# Replacements in an antibody Fv against ribosomal protein bS6

The target, small ribosomal subunit protein bS6 from a Chloroflexota bacterium: MRDYELLYIVHPQVDQEGLTAVIEEVKALIESTGGAVHKVEPWGLRRLAYPIQKVREGQYVLMQIGLDPQGVTEVKRGLKLKELIIRHLIVRMNE

The starting Fv: VH: EVQLVESGGGLVQPGGSLRLSCAASGFTISDYPMTWVRQAPGKGLEWVSVISPGGGTTYADSVKGRFTISRHNSKNTLFLQMNSLRAEDTAVYYCARHDVLQGFDVWGQGTTVTVSS VL: DIQMTQSPSSLSASVGDRVTITCRASQSIDLDLNWYQQKPGKAPKLLIFAARLLETGAPSRFSGSGSGTDFTLTISSLQPEDFATYYCQQDYDLSDATFGQGTKLEIK

This is the structural model for those sequences.
């Protein structure tokens, strides 16, 4: 299991209760692959570098997570299927 | 205005060391993955190293154990410490910001490193 | 390690030509591919991101297509300022943002 940093952007019209639900769905997705969530850091609403599908802002969430290398592909696929998640980026922490 | 400016390049002998700096303005460096990319004379772009917002670091195999990426958040500056330099490390070194939406959206103009006896 | 292979390595074309450059990934990278333009002595400049989306300020004659392993950059009508080297780059691998070897576009 390696440590990763996951940054994702949630649709700006999602309210606080909805954001909490999205975060729990992402945690469940990671855990379903045998991974772990070590830390969750909501960064709040931030302006996007360009509009995506009529939105100019997004709610950024940073997570520190543990995944097996094979679990990375499964997590990325699951994130792309979530309509409320506009984009994501996963970076390996330390080699 | 968003800007990256590299410095610290120069001529160095094989086995020597050099530290590159990349000063950022117009944005907070710790909010983005920050990357070094190099280009040998007449060659293509080669990814070198990244530091994530959380401080995680990763390196290309060709530089592992010799190069160290770091940042100083209060100075808003990215660094690349290069040790045990080899002739094949001769290149222009760019720093770049990775935007989650757009890949490498901001680049510096580069600083030249020449490793020659 | 995801390897990016561009084709062709170089080509010559005339102003007004339609130009197509391809990029192949060694495994599926979905839409996580970017295209850059680089002129001699200058830093690279982002043209296309997410395989298909045009960067703000990039000319509309540039377009990107593809997904998975095969991607294409198209210039619909070549202009004098488009003679440059073009690179693809993948964002799929979490810690290894590899580039293609480049495609040099020269004046015929």
């Amino acid at each position: 299991m390696r440590d990763y940093e996951l940054l994702y952007i949630v649709h700006p019209q999602v309210d606080q209760e909805g954001l909490t639900a999205v975060i729990e769905e992402v945690k469940a997705l990671i855990e379903s692959t045998g991974g772990a969530v070590h830390k969750v850091e909501p960064w709040g609403l931030r302006r996007l570098a360009y509009p995506i599908q009529k939105v100019r802002e997004g709610q950024y969430v940073l997570m520190q997570i543990g995944l097996d290398p094979q679990g990375v592909t499964e997590v990325k696929r699951g994130l792309k299927l979530k309509e409320l998640i506009i984009r994501h980026l996963i970076v390996r922490m330390n080699e | 205005e968003v800007q990256l400016v590299e410095s610290g390049g120069g001529l160095v002998q094989p086995g020597g060391s050099l530290r590159l700096s990349c000063a950022a303005s117009g944005f907070t460096i710790s909010d983005y993955p920050m990357t070094w990319v190099r280009q040998a004379p007449g060659k293509g772009l080669e990814w070198v190293s990244v530091i994530s917002p959380g401080g995680g670091t990763t390196y290309a195999d060709s530089v592992k154990g010799r190069f160290t990426i770091s940042r100083h958040n209060s100075k808003n500056t990215l660094f690349l410490q290069m040790n045990s330099l080899r002739a094949e490390d001769t290149a222009v070194y760019y720093c770049a910001r990775h935007d989650v939406l757009q890949g490498f959206d901001v680049w510096g103009q580069g600083t030249t490193v020449t490793v020659s006896s | 390690d995801i390897q990016m292979t561009q084709s062709p390595s170089s080509l010559s074309a005339s102003v007004g030509d339609r130009v197509t450059i391809t990029c192949r990934a060694s495994q599926s990278i979905d839409l996580d591919l970017n295209w850059y333009q680089q002129k001699p002595g200058k830093a690279p400049k982002l043209l296309i991101f997410a395989a298909r989306l045009l960067e703000t300020g990039a000319p509309s004659r540039f377009s990107g297509s593809g997904s998975g392993t095969d991607f294409t950059l198209t210039i619909s009508s070549l202009q004098p300022e488009d003679f440059a080297t073009y690179y693809c780059q993948q964002d799929y691998d979490l810690s290894d943002a590899t580039f293609g070897q480049g495609t040099k576009l020269e004046i015929k």

The site lay across the target's sheet, where Leu7, Ile9, Leu89 and Val91 formed a hydrophobic surface near Glu5, Trp43, Arg46 and Arg87. It extended to a loop carrying Leu48, Tyr50 and Ile52, a helix carrying Lys76 and Lys80, and the C-terminal tail.

Binder residues are marked VH or VL, and unmarked residues belong to the target. Numbering is sequential along each chain. All structures were predicted, and changes in binding were computed from them rather than measured.

## VH Y59F and VL L53M

Neither VH Tyr59 in CDR-H2 nor VL Leu53 in CDR-L2 had a consistent contact with the target. Replacing both left the ranking about level, and the starting Fv remained the working design. VH Phe59 only grazed Asn94, and VL Met53 brushed Tyr50, probably too lightly to matter.

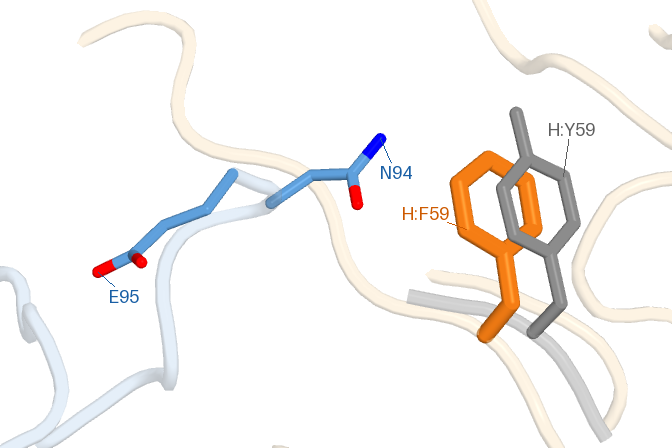
VH Y59F near Asn94 and Glu95, with the old side chain gray, the new one orange and target residues blue. The close-ups each come from a single predicted structure, whose polar contacts are dashed; the text counts only contacts that most of the models share.

## VL A50L

VL Ala50 in CDR-L2 just reached Arg87. The leucine variant ranked better and became the working design. VL Leu50 packed against Arg87, suggesting that the longer side chain filled space beside the arginine's aliphatic stem. Elsewhere, Arg92 gained packing from VH Thr58 and a hydrogen bond from VL Ser95 to its backbone.

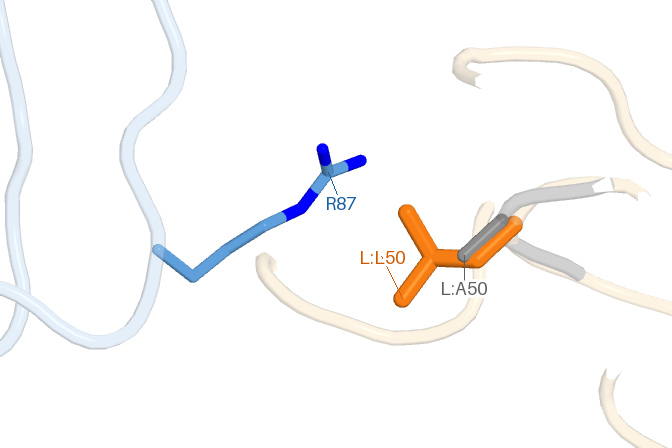
VL A50L beside Arg87.

## VL L94F

VL Leu94 in CDR-L3 rested on Val91. With phenylalanine there, the variant scored below the working design and was dropped. The ring still met Val91, and VH Thr58 gained a hydrogen bond to the Arg92 backbone, but VH Gln102 lost its packing on Tyr50. The extra bulk may have changed how the Fv sat.

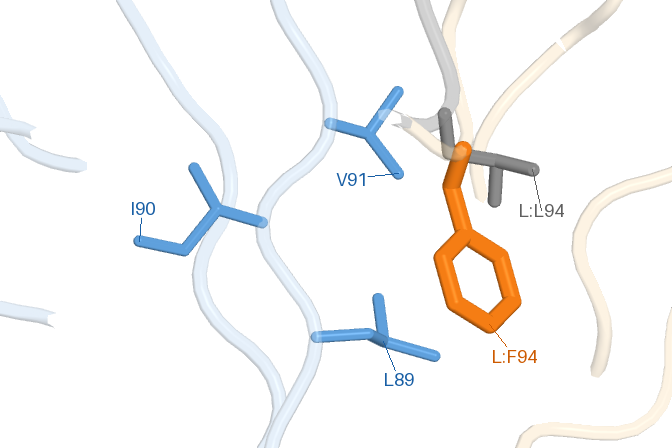
VL L94F with Leu89, Ile90 and Val91.

## VH L101F and VL D30E

VH Leu101 in CDR-H3 lay against Ile9, Leu48 and Arg87, while VL Asp30 in CDR-L1 formed a salt bridge with Lys80. This pair ranked worse and was not kept. VH Phe101 added Ile52 and Ile86 to its partners, and VL Glu30 preserved the bridge. The contacts did not explain the decline, and neither replacement could be singled out.

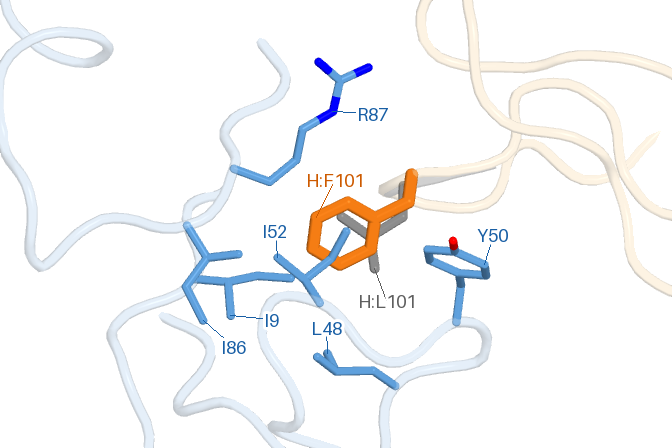
VH L101F among Ile9, Leu48, Tyr50, Ile52, Ile86 and Arg87.

## VH D31Q and VL D30L

VH Asp31 in CDR-H1 made a salt bridge with Arg46, as VL Asp30 did with Lys80. Neutralizing both gave a variant that scored far below the working design, and it was discarded. Its pose could not be predicted reliably. The charge pairs probably helped orient the Fv, although their separate contributions were unknown.

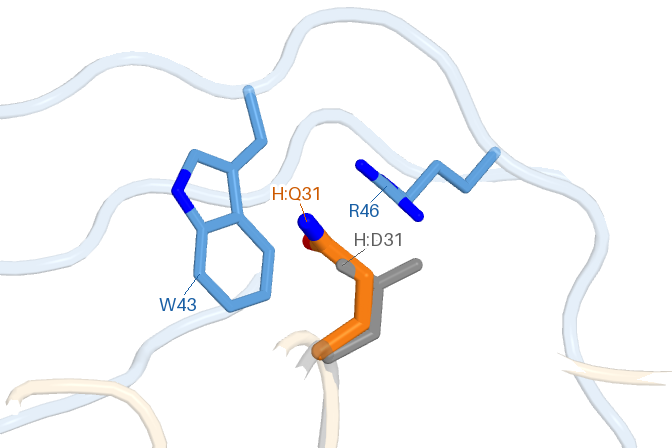
VH D31Q near Trp43 and Arg46, with the variant laid onto the earlier design's pose.

## VH V50M

VH Val50 in CDR-H2 made only glancing contact with Val91. Methionine ranked worse, so valine stayed. VH Met50 reached Leu89 and the pose shifted. New contacts formed with Glu5, Lys80 and the Arg92 backbone, but VH His98 no longer packed against Leu89, nor VH Thr58 against Arg92. The longer side chain may have crowded its neighbors.

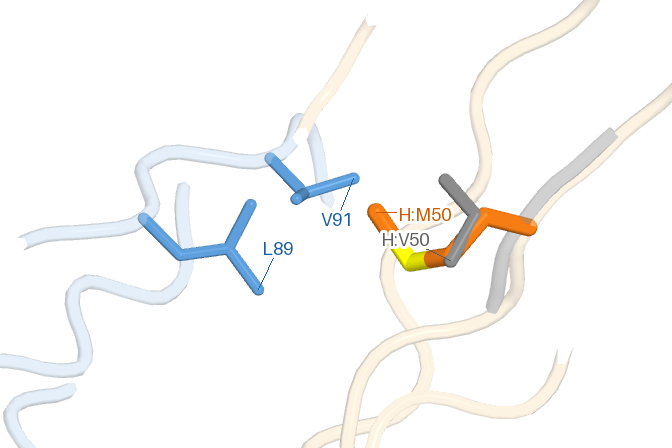
VH V50M with Leu89 and Val91, the old binder laid onto the new pose.

## VH Y59F

This replacement was next tried alone, with VH Tyr59 now brushing Glu95. The variant scored about the same as the working design, which was retained. VH Phe59 had no persistent target contact, so the hydroxyl apparently contributed little.

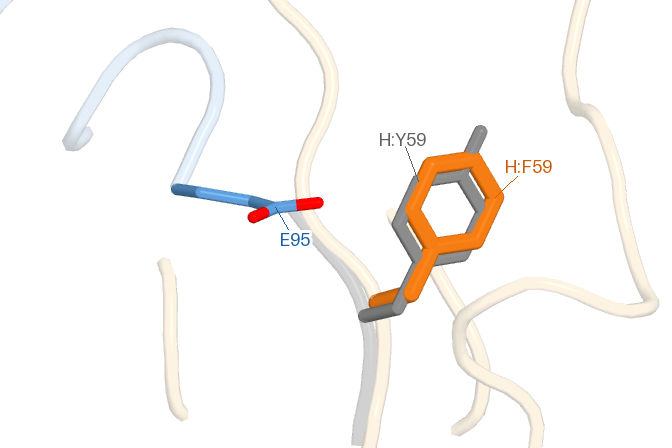
VH Y59F near Glu95.

## VH L101I

VH Leu101, still against Ile9, Leu48 and Arg87, was exchanged for its isomer. The variant scored above the working design and took its place. VH Ile101 kept those partners and added Ile52. VH Pro33 gained packing on Leu89, and the VL Leu94 backbone bonded to that of Ile90. VH Thr58 traded packing on Arg92 for a hydrogen bond, and VH Lys64 no longer sat near that arginine's like charge. Branching closer to the backbone may have seated the loop more snugly.

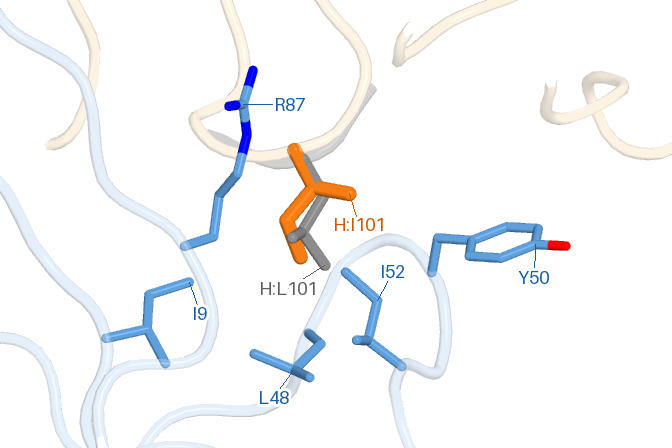
VH L101I among Ile9, Leu48, Tyr50, Ile52 and Arg87.

## VL L31I

VL Leu31 in CDR-L1 had no regular partner on the target. Isoleucine left the ranking essentially unchanged and was not adopted. It found no partner either, which likely explained the indifference.

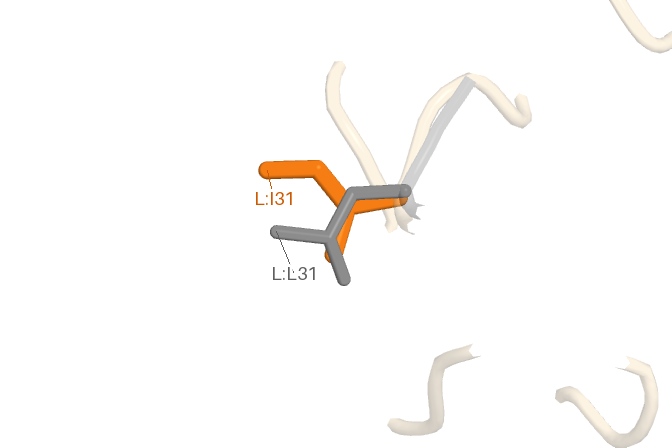
VL L31I, with no target residue close enough to draw.

## VH V100A and VL D93S

VH Val100 in CDR-H3 packed against Leu7, Ile9, Arg87, His88 and Leu89, while VL Asp93 in CDR-L3 skimmed Ile90 and Arg92. Together the replacements ranked worse and were set aside. VH Ala100 kept a backbone hydrogen bond to Arg87 but packed only against Leu89, and VL Ser93 grazed Ile90. Lost hydrophobic cover on the sheet was the likeliest cause, though it was not isolated.

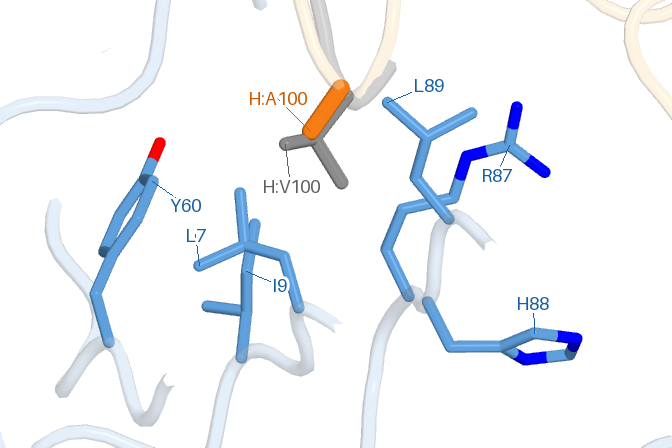
VH V100A with Leu7, Ile9, Tyr60, Arg87, His88 and Leu89.

## VH I101F and VL L50A

VH Ile101 contacted Ile9, Leu48, Ile52 and Arg87, and VL Leu50 also leaned on Arg87. The variant ranked far worse, and both residues stayed. VH Phe101 lacked the Leu48 contact, and VL Ala50 fell short of the target. Packing of VH Pro33 on Leu89 and VH Ser52 on Glu5 disappeared, as did a salt bridge from VL Asp32 to Lys76. Each replacement removed a residue that had helped on its own, so both plausibly contributed.

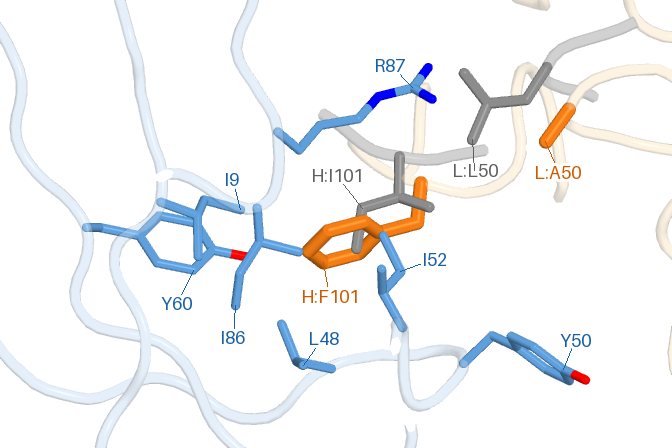
VH I101F and VL L50A with Ile9, Leu48, Ile52, Arg87 and neighboring target residues.

## VH P53I and VL L94A

VH Pro53 in CDR-H2 sat against Trp43 and Leu62. VL Leu94 touched Leu89 and Val91 and shared a backbone hydrogen bond with Ile90. Scoring far above the working design, this variant succeeded it.

VH Ile53 kept the proline's partners, packed against Glu5 and hydrogen-bonded to it through the backbone. VL Ala94 retained only Leu89. VH Val100 gained Tyr60, and the backbone bond of VH Thr57 moved from Asn94 to Met93. Proline lacks an amide hydrogen, so supplying one near Glu5 may have driven the gain, although reduced bulk at VL position 94 could also have helped.

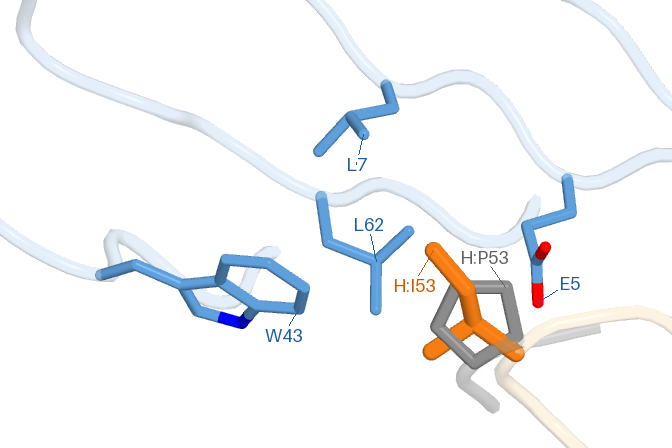
VH P53I with Glu5, Leu7, Trp43 and Leu62.

## VL I29V

VL Ile29 in CDR-L1 made no lasting target contact. The valine variant ranked about level and was not carried forward. VL Val29 also stayed clear of the target, and the salt bridge from VL Asp32 to Lys80 vanished at no evident cost.

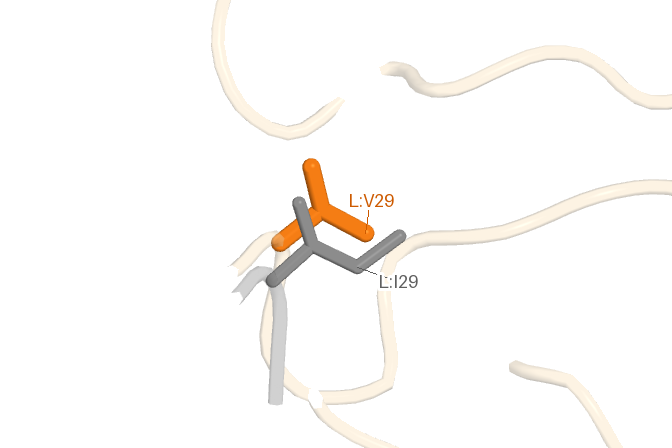
VL I29V, with no target residue within drawing range.

## VH P33S and VH T57S

VH Pro33 in CDR-H1 covered Leu89 and Val91, and VH Thr57 in CDR-H2 bonded backbone to backbone with Met93. The two serines scored below the working design and were dropped. VH Ser57 kept the bond, but VH Ser33 only skimmed Glu5, Leu89 and Val91, and VL Asp32 lost its bridge to Lys76. A small polar residue probably suited the hydrophobic strand less than proline did, though neither serine was tested alone.

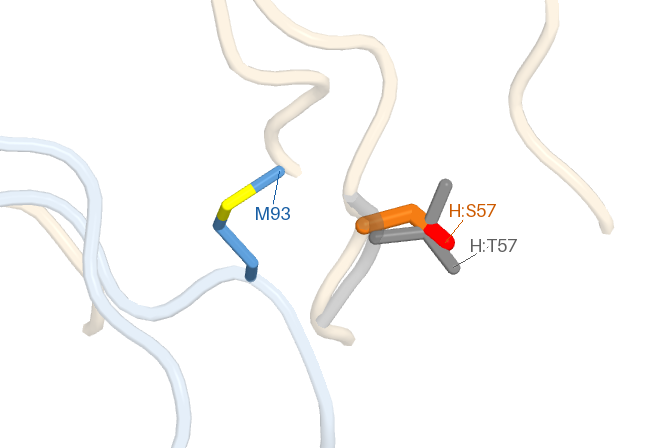
VH T57S beside Met93.

## VH G54S and VL D91T

VH Gly54 in CDR-H2 hydrogen-bonded to Glu5 through its backbone, while VL Asp91 in CDR-L3 scarcely reached Leu89. The pair ranked better and was carried forward. VH Ser54 kept the backbone bond, added a side-chain bond to Glu5 and packed against Met93. VL Thr91 had no stable target contact. VH Val50 settled on Val91, while VL Asp32 lost its bridges to Lys76 and Lys80. The serine hydroxyl offered a plausible explanation, but removing a charge near Leu89 may also have counted.

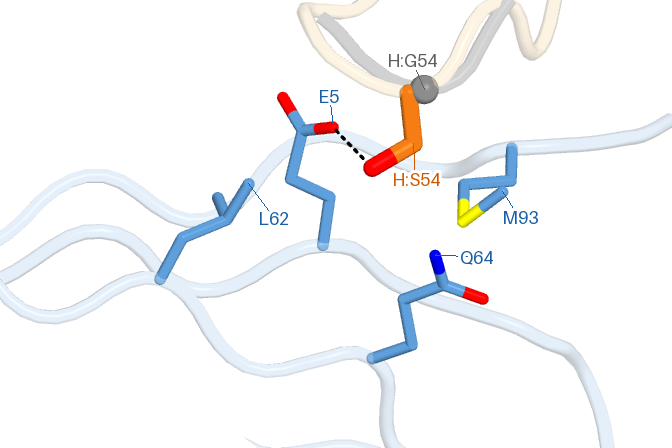
VH G54S with Glu5, Leu62, Gln64 and Met93.

## The resulting design

The best design carried VH P53I, G54S and L101I with VL A50L, D91T and L94A. It ranked far better than the start, and its interface was predicted with confidence.

Its sequence: VH: EVQLVESGGGLVQPGGSLRLSCAASGFTISDYPMTWVRQAPGKGLEWVSVISISGGTTYADSVKGRFTISRHNSKNTLFLQMNSLRAEDTAVYYCARHDVIQGFDVWGQGTTVTVSS VL: DIQMTQSPSSLSASVGDRVTITCRASQSIDLDLNWYQQKPGKAPKLLIFLARLLETGAPSRFSGSGSGTDFTLTISSLQPEDFATYYCQQTYDASDATFGQGTKLEIK

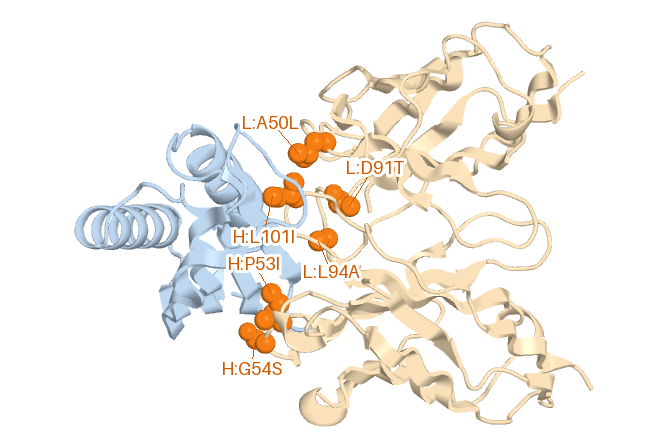
The whole final complex, with the target pale blue, the binder pale orange and side chains that differ from the start as orange spheres.

## What bS6 wanted from a binder

The predictions favored an aliphatic core: VH Val100 over Ile9 and Leu89, VH Ile101 against Leu48 and Ile52, VH Pro33 on Leu89 and Val91, and VL Leu50 against Arg87. Around Glu5, they favored hydrogen-bond donors, supplied by VH Ser52, VH Ser54 and the backbone of VH Ile53, whose side chain covered Trp43 and Leu62. Acidic residues at VH 31 and VL 30 complemented Arg46 and Lys80.

They disfavored neutralizing both of those acids, or adding bulk with VH Met50 or VL Phe94. VH Phe101, VH Ala100 and VH Ser33 also looked best avoided, although each appeared only alongside another replacement. Conservative changes at positions with little target contact made no appreciable difference to predicted binding.